Target, a RidA family protein from Pseudomonadota: MRKKADASFEDQTRLVLQNIDACLAGAGVSRQHLVSVRVYVTDMNQWPTFNKIYGEWIGDFRPSRAVAGVAELHYGFALEVEAMALAPQA

Starting design, a 91-residue minibinder: MLRLARLKELEDGNKVLVILRYRITPEGVRIYSIEIIYHDKKTGNWQNIPYEGGNPEKVKPVDPVDVSPELIEKIIKIGEKIAKEMIKEIQ

Predicted structure:
Amino acid sequence: MRKKADASFEDQTRLVLQNIDACLAGAGVSRQHLVSVRVYVTDMNQWPTFNKIYGEWIGDFRPSRAVAGVAELHYGFALEVEAMALAPQA
Amino acid sequence: MLRLARLKELEDGNKVLVILRYRITPEGVRIYSIEIIYHDKKTGNWQNIPYEGGNPEKVKPVDPVDVSPELIEKIIKIGEKIAKEMIKEIQ
């Protein structure tokens, strides 16, 4: 029963963004190549906390963003983030 | 959940991106959302265009859209054409 979902919302947010960094690196791209970010949260009152951490992470890049409030997520997580990047022309 | 994305570069160098989220069910293809995203090459911003015509999820764009109402209408028509072609391809 104990999962990463026992972590604070802040810790879950930082972990999700770190995982996105790892996926981007594995695909040979970086945050500058992001075009779309969709955030699912179970508690919209946590949006300001997400936004602060996200703003520090994304810097000056401006992918599109969208948010959806959901009843629950897998394993009781407080948020999930989907990201899409456009690969440089190879 | 399945996703399909299609990017179109416009004559002026700006871009329209359509992201389709769907499932294949025993009853057929079920569309969950259609996002239309505009890229302004001058700013580098990707902007989620408000579009209600085929988006059953309660997805809310976060950032303000800095695009005139007239251009928004043109972008939506372009995005709708792209989405229709995408939907035909997955059926």
């Amino acid at each position: 029963m104990r999962k990463k979902a026992d972590a604070s919302f802040e810790d879950q947010t930082r972990l999700v963004l770190q995982n996105i960094d790892a996926c981007l690196a594995g695909a040979g791209v970086s945050r500058q190549h992001l075009v779309s970010v969709r955030v699912y949260v179970t508690d919209m009152n946590q949006w300001p906390t997400f936004n602060k951490i996200y703003g520090e992470w994304i810097g000056d890049f401006r992918p599109s963003r969208a948010v959806a409030g959901v009843a629950e997520l897998h394993y009781g997580f407080a948020l999930e983030v989907e990201a899409m990047a456009l690969a440089p022309q190879a | 959940m399945l996703r399909l994305a299609r990017l179109k570069e416009l004559e002026d160098g700006n871009k329209v991106l359509v992201i389709l989220r769907y499932r294949i069910t025993p009853e057929g293809v079920r569309i969950y959302s259609i996002e239309i995203i505009y890229h302004d090459k001058k700013t580098g911003n990707w902007q989620n265009i408000p579009y209600e015509g085929g988006n059953p999820e309660k997805v809310k764009p976060v950032d303000p859209v800095d695009v005139s109402p007239e251009l928004i209408e043109k972008i939506i028509k372009i995005g709708e054409k792209i989405a229709k072609e995408m939907i035909k391809e997955i059926q």

The site lay mainly on the target's strands. It offered nonpolar side chains at Val35 and Met84, charges at Arg38, Arg65 and Glu82, and accessible backbone from Arg62 to Gly69, with the helical residue Trp47 nearby. The binder met this surface with five strands and their loops. All structures and outcomes described here were computed, and none was measured.

## Mutant 1: p.Ala5Asn

Ala5, on the binder's first strand, rested against the target's Met84. With asparagine in its place, predicted binding was essentially unchanged, and the starting design remained the running best. Asn5 still touched Met84, and binder Val59 gained contact with target Ala68. The position apparently had room for a small polar group.

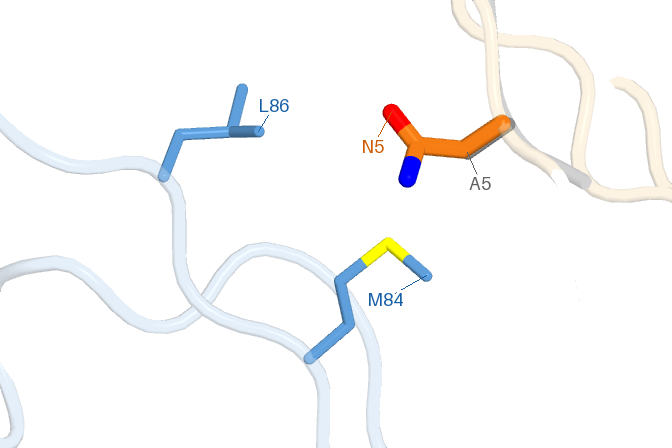
The p.Ala5Asn substitution near target Met84 and Leu86, with the old side chain gray, the new one orange and target residues blue. Only one of the repeated predictions is pictured each time, with dashes for its possible hydrogen bonds; only those that persist from model to model count as bonds in the text.

## Mutant 2: p.Lys60Glu

Lys60, on the binder's fifth strand, shared a backbone hydrogen bond with target Val67. Reversing its charge was predicted to destabilize the complex. Glu60 kept that bond, so the contacts did not explain the loss.

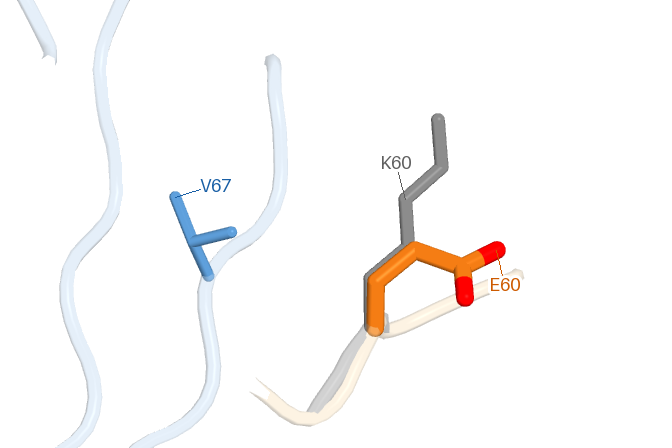
The p.Lys60Glu substitution beside target Val67.

## Mutant 3: p.Val62Pro

Further along that strand, binder Val62 nestled among the target's Trp47, Arg65, Ala66 and Val67 and hydrogen-bonded to Arg65, backbone to backbone. The proline mutant was predicted to bind worse. Pro62 had the same neighbors but lost the hydrogen bond. Proline has no amide hydrogen to donate, which probably made it a poor fit for this strand.

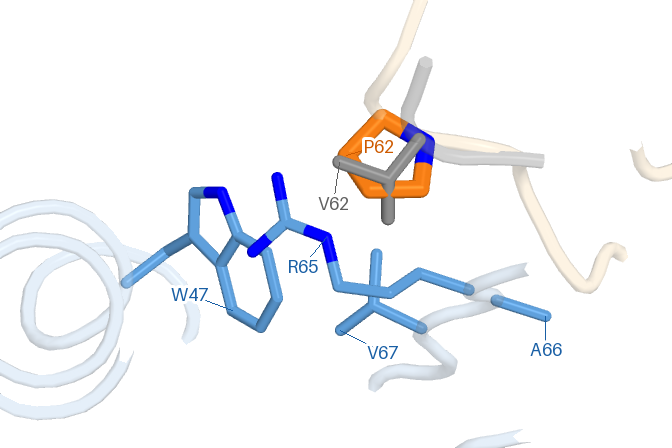
The p.Val62Pro substitution among target Trp47, Arg65, Ala66 and Val67.

## Mutant 4: p.Val62Glu

Glutamate next replaced the binder's Val62, bringing a charge to its contact with target Trp47 and Arg65 through Val67. This was predicted to destabilize the complex. Glu62 kept the backbone bond, touched Trp47 and Arg65, and even hydrogen-bonded to Trp47, but it lost Ala66 and Val67. The new bond seemingly did not repay the lost nonpolar contact and the cost of stripping water from a carboxylate.

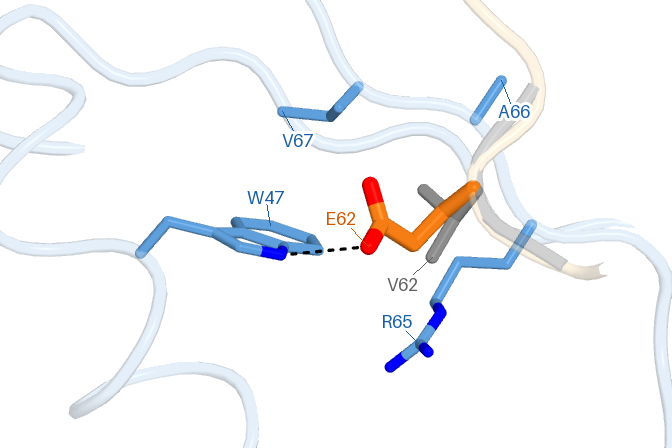
The p.Val62Glu substitution among target Trp47, Arg65, Ala66 and Val67.

## Mutant 5: p.Lys60Val

Binder Lys60, the backbone partner of target Val67, was exchanged for valine. The mutant was predicted to bind about as well as the running best and was not kept. The backbone bond persisted. Positive charge therefore seemed dispensable here, and glutamate's earlier penalty may have come from its negative charge.

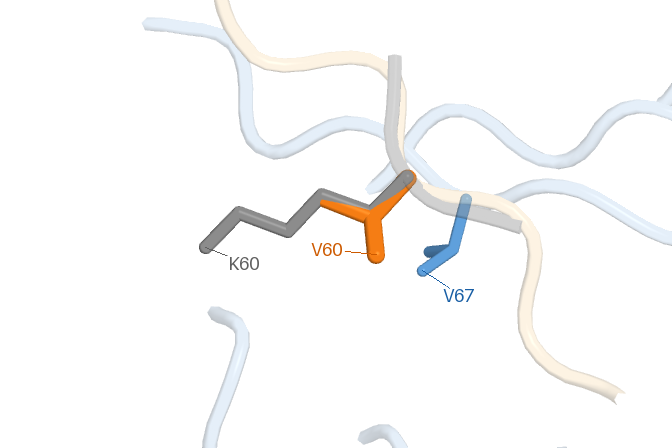
The p.Lys60Val substitution beside target Val67.

## Mutant 6: p.Arg3Trp

From the binder's first strand, Arg3 formed a salt bridge with target Glu82. Tryptophan at this position was predicted to bind worse. Trp3 leaned on the target's Met84 instead, and this nonpolar contact was apparently a poor trade for the charge pair.

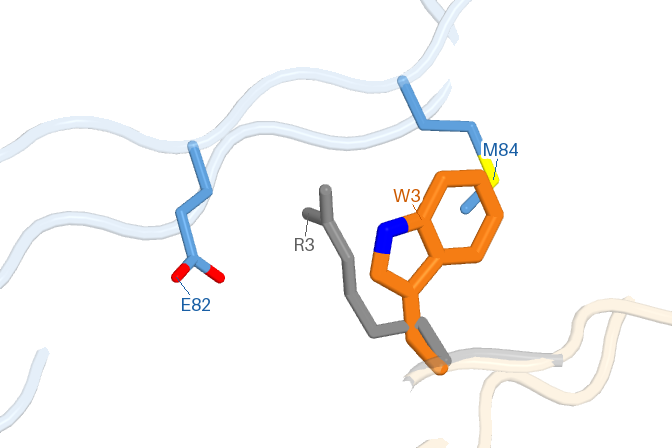
The p.Arg3Trp substitution near target Glu82 and Met84.

## Mutant 7: p.Val62Lys

Lysine was tried in place of binder Val62, amid target Trp47, Arg65, Ala66 and Val67. The complex was predicted to be destabilized. Lys62 retained the backbone bond and its other neighbors but no longer lay against Arg65. With both charges disfavored, the position seemed to prefer a compact nonpolar residue capable of normal backbone pairing.

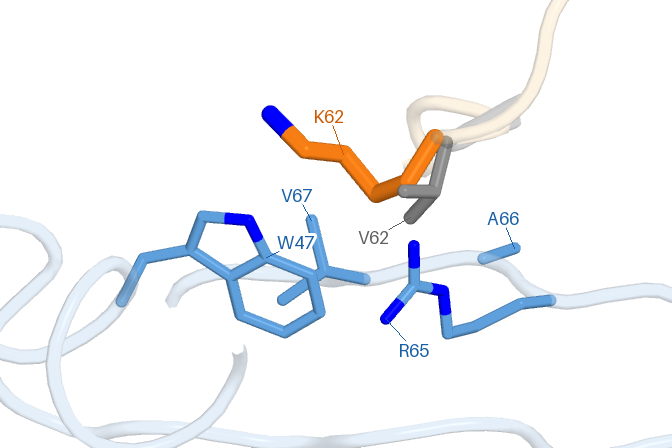
The p.Val62Lys substitution among target Trp47, Arg65, Ala66 and Val67.

## Mutant 8: p.Asp63Lys

Asp63, in the loop after the binder's fifth strand, made a salt bridge with target Arg65. Its replacement by lysine was predicted to bind far worse. Lys63 only grazed Arg65, although binder Asn48 gained a hydrogen bond to target Ser64 and binder Val59 reached target Ala68. Exchanging an attractive charge for a repulsive one probably outweighed both gains.

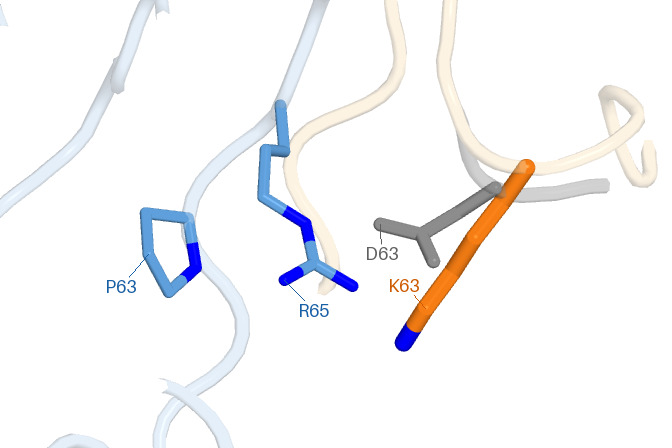
The p.Asp63Lys substitution near target Pro63 and Arg65.

## Mutant 9: p.Asp63Ser

A neutral serine then replaced binder Asp63, the charged partner of target Arg65. The substitution was predicted to destabilize the complex greatly. Yet Ser63 touched target Ser64 and Arg65 and hydrogen-bonded to the Arg65 backbone, while binder Val59 again met target Ala68. Since a well-connected neutral residue also fared badly, the negative charge itself appeared to matter.

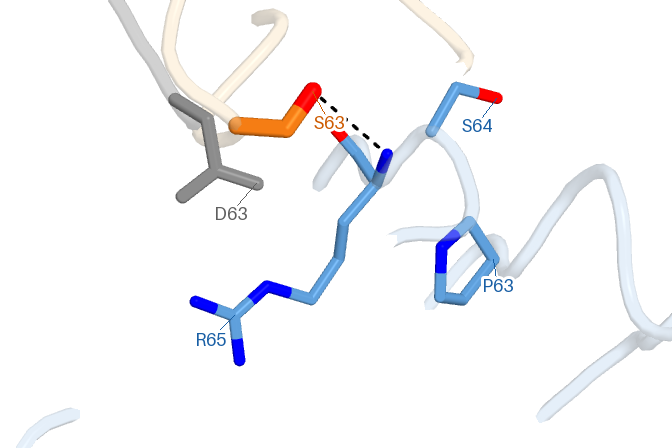
The p.Asp63Ser substitution near target Pro63, Ser64 and Arg65.

## Mutant 10: p.Arg21Phe

Arg21, on the binder's second strand, lay against target Arg38 despite their like charges and formed a salt bridge with target Glu82. Much worse binding was predicted for the phenylalanine mutant. Phe21 still touched Arg38 but could not pair with Glu82. Binder Ile37 also lost target Ser64, and binder Glu57 lost its salt bridge to Arg38. Relieving the repulsion apparently counted for less than these losses.

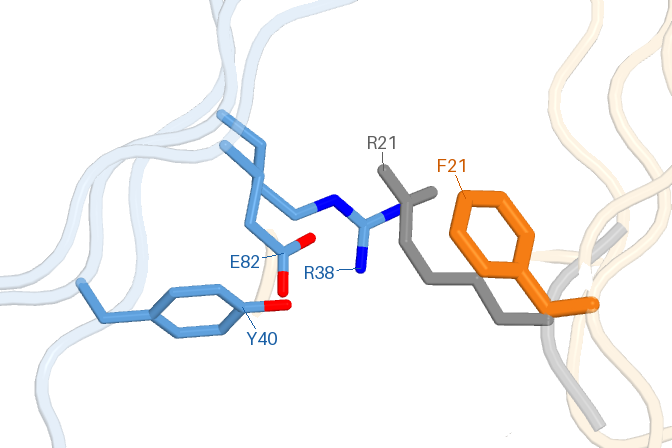
The p.Arg21Phe substitution near target Arg38, Tyr40 and Glu82.

## Mutant 11: p.Lys58Glu

Lys58, in a binder loop, made only glancing contact with target Val67. Glutamate there was predicted to stabilize the complex, and the mutant became the running best. Glu58 merely skirted target Val67, Ala68 and Gly69, but target Arg38 exchanged its salt bridge with binder Glu57 for a hydrogen bond with binder Asn55. The benefit may have been indirect, arising from a resettled loop.

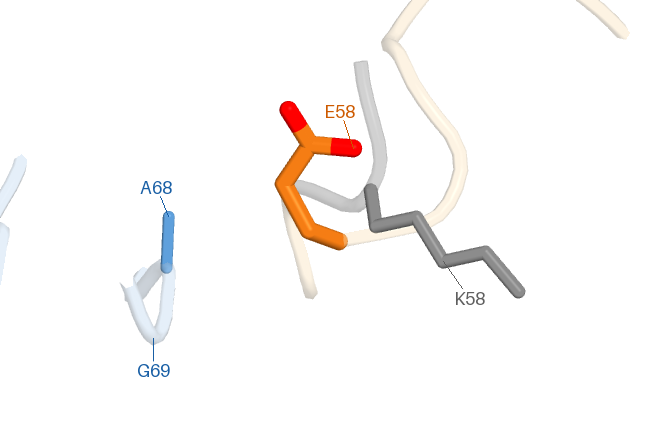
The p.Lys58Glu substitution near target Ala68 and Gly69.

## Mutant 12: p.Arg21Lys

On this new background, lysine replaced binder Arg21, which touched target Arg38 and paired with Glu82. Conservative as it was, the substitution was predicted to destabilize the complex severely. Lys21 kept the salt bridge and stayed near the like charge of Arg38, but no longer lay against it, and binder Asn55 lost its bond to Arg38. Arginine's flat guanidinium group can both stack and pair with an acid, and phenylalanine and lysine each seemed to supply only one of these roles.

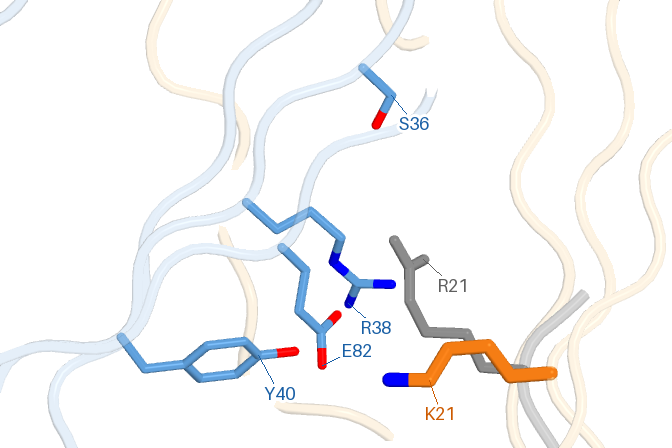
The p.Arg21Lys substitution near target Ser36, Arg38, Tyr40 and Glu82.

## Mutant 13: p.Pro61Tyr

Pro61, in the binder's fifth strand, lightly brushed target Arg65 and Ala66. The tyrosine mutant was predicted to bind better and became the running best, with Glu58 carried forward. Tyr61 lay against target Trp47 and Val67 and formed a backbone hydrogen bond with Val67.

The neighboring binder residues rearranged. Glu58 gained a backbone bond to target Gly69, and Asp63 settled against target Arg65 and bonded to its backbone. Val62 gave up both Trp47 and its backbone bond to Arg65, and Val59 left target Arg38. Replacing proline probably allowed longer strand pairing while supplying an aromatic partner for Trp47.

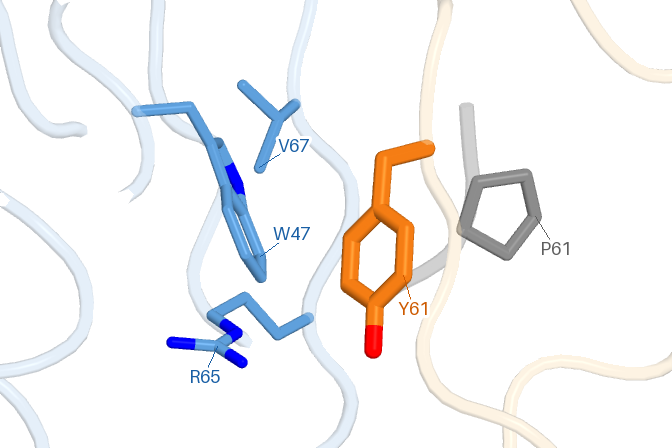
The p.Pro61Tyr substitution near target Trp47, Arg65 and Val67, with the old binder laid onto the new pose.

## Mutant 14: p.Trp46Phe

Trp46, on the binder's fourth strand, covered the target's Val35, Pro63, Ser64 and Leu86 and made backbone bonds with its Arg62 and Ser64. Phenylalanine was predicted to bind far worse. Phe46 preserved all of this except the Leu86 contact, suggesting that the larger indole was needed to fill this largely nonpolar patch.

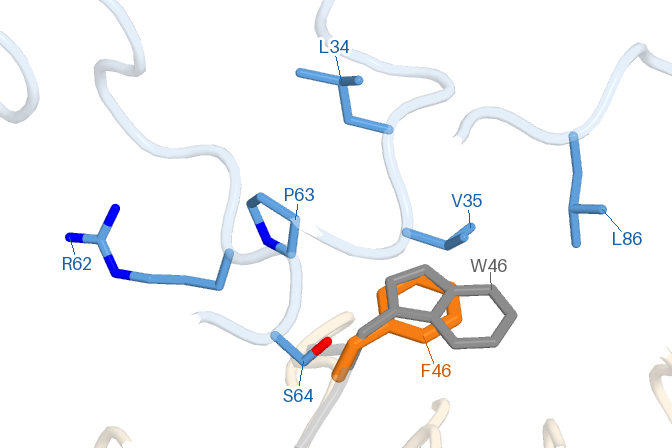
The p.Trp46Phe substitution among target Leu34, Val35, Arg62, Pro63, Ser64 and Leu86.

## Mutant 15: p.Glu58Lys

Binder Glu58, now backbone-bonded to target Gly69, was returned to lysine. The reversion was predicted to destabilize the complex. That bond survived and binder Lys60 gained contact with Gly69, but binder Asn55 lost its hydrogen bond to target Arg38. This was consistent with glutamate acting through the surrounding loop.

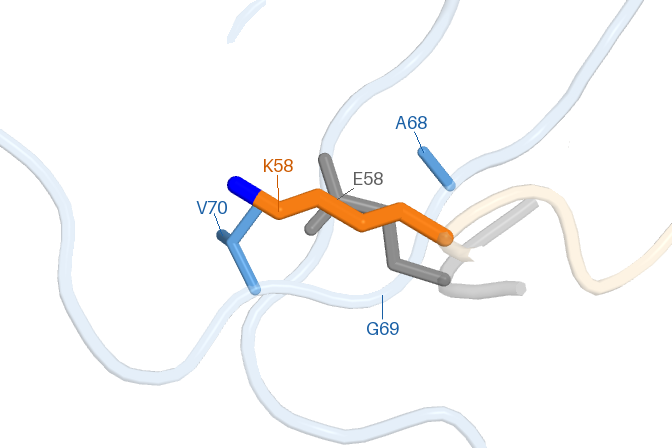
The p.Glu58Lys substitution near target Ala68, Gly69 and Val70.

## Mutant 16: p.Asn45His

Asn45, on the binder's fourth strand, rested against target Arg62. Histidine left the predicted stability of the complex about the same, so the running best kept asparagine. His45 made the same contact, which apparently suited either polar side chain.

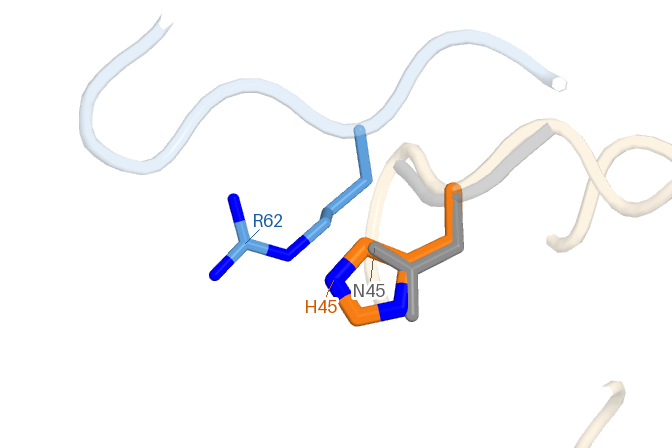
The p.Asn45His substitution beside target Arg62.

## Mutant 17: p.Asp63Asn

Binder Asp63 now held target Arg65 through a salt bridge, a backbone bond and close contact. Its neutral counterpart, asparagine, was predicted to bind much worse. Asn63 scarcely reached target Pro63 and Arg65. Binder Glu58 and Tyr61 lost their backbone bonds, and Tyr61 left target Trp47 and met Ala66, while binder Val62 and Val59 regained target Trp47 and Arg38, respectively. The carboxylate probably anchored the whole segment.

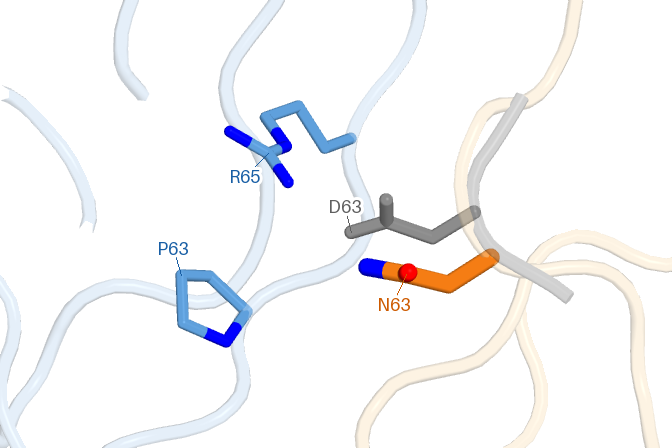
The p.Asp63Asn substitution near target Pro63 and Arg65.

## Mutant 18: p.Glu58Asp

Binder Glu58, paired through its backbone with target Gly69, was shortened to aspartate. Worse binding was predicted. Asp58 kept the bond, and the contacts offered no explanation. Negative charge alone was apparently insufficient, so glutamate's length or backbone preferences may also have mattered.

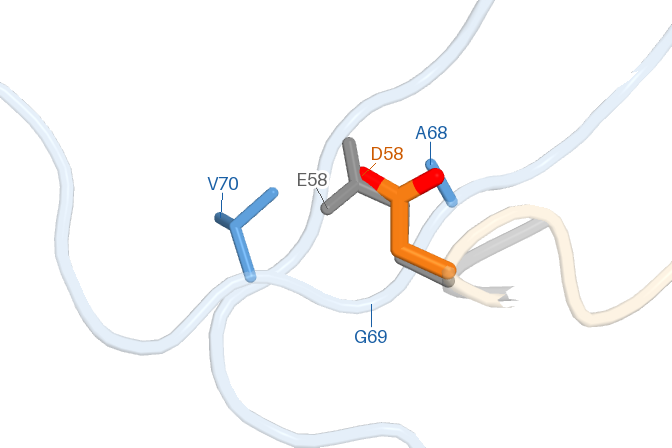
The p.Glu58Asp substitution near target Ala68, Gly69 and Val70.

## Mutant 19: p.Ile37Lys

Ile37, on the binder's third strand, sat against target Ser64. Lysine there was predicted to destabilize the complex greatly. The mutant could not be placed reliably on the target, so its contacts were unknown. Forcing a long, charged side chain into a close-fitting spot was a plausible cause.

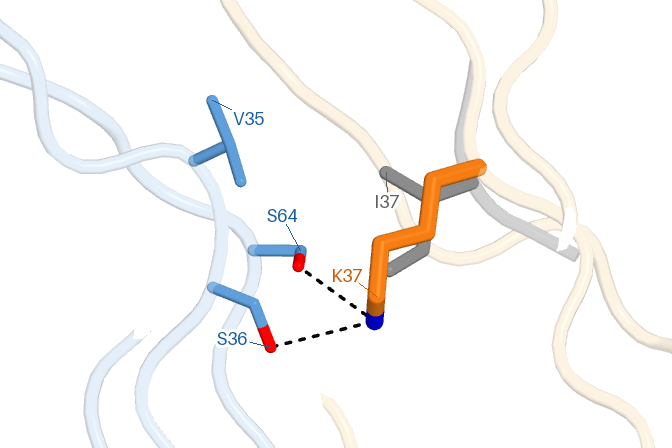
The p.Ile37Lys substitution near target Val35, Ser36 and Ser64.

## The final design and the target's preferences

The best design overall carried p.Lys58Glu and p.Pro61Tyr. It was predicted to bind better than the starting design, with a confidently modelled interface.

Final sequence: MLRLARLKELEDGNKVLVILRYRITPEGVRIYSIEIIYHDKKTGNWQNIPYEGGNPEEVKYVDPVDVSPELIEKIIKIGEKIAKEMIKEIQ

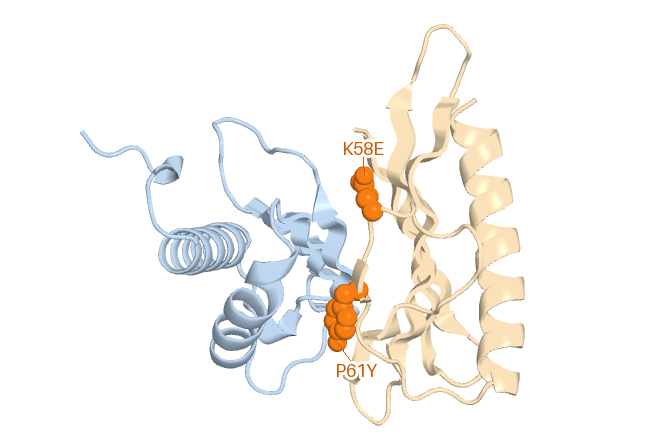
The final complex, with the target pale blue, the binder pale orange and the side chains that differ from the start as orange spheres.

The predictions favored a binder that matched the target's charges with particular side chains: Asp63 for target Arg65, and Arg3 and Arg21 for target Glu82, with Arg21 also lying against target Arg38. They favored nonpolar bulk at binder Trp46, over target Val35 and Leu86, and at binder Ile37, against target Ser64. Along the target's Arg65 to Gly69, they favored backbone pairing, with binder Tyr61 against target Trp47, a compact valine at binder position 62 and glutamate at 58.

Binder positions 5, 45 and 60 allowed some variation, though not glutamate at 60. The predictions argued against proline at 61 or 62, a charge at 62, lysine at 37, a smaller ring at 46 and any loss of the negative charge at 63. Even close chemical relatives were predicted to bind worse at 21, 46, 58 and 63.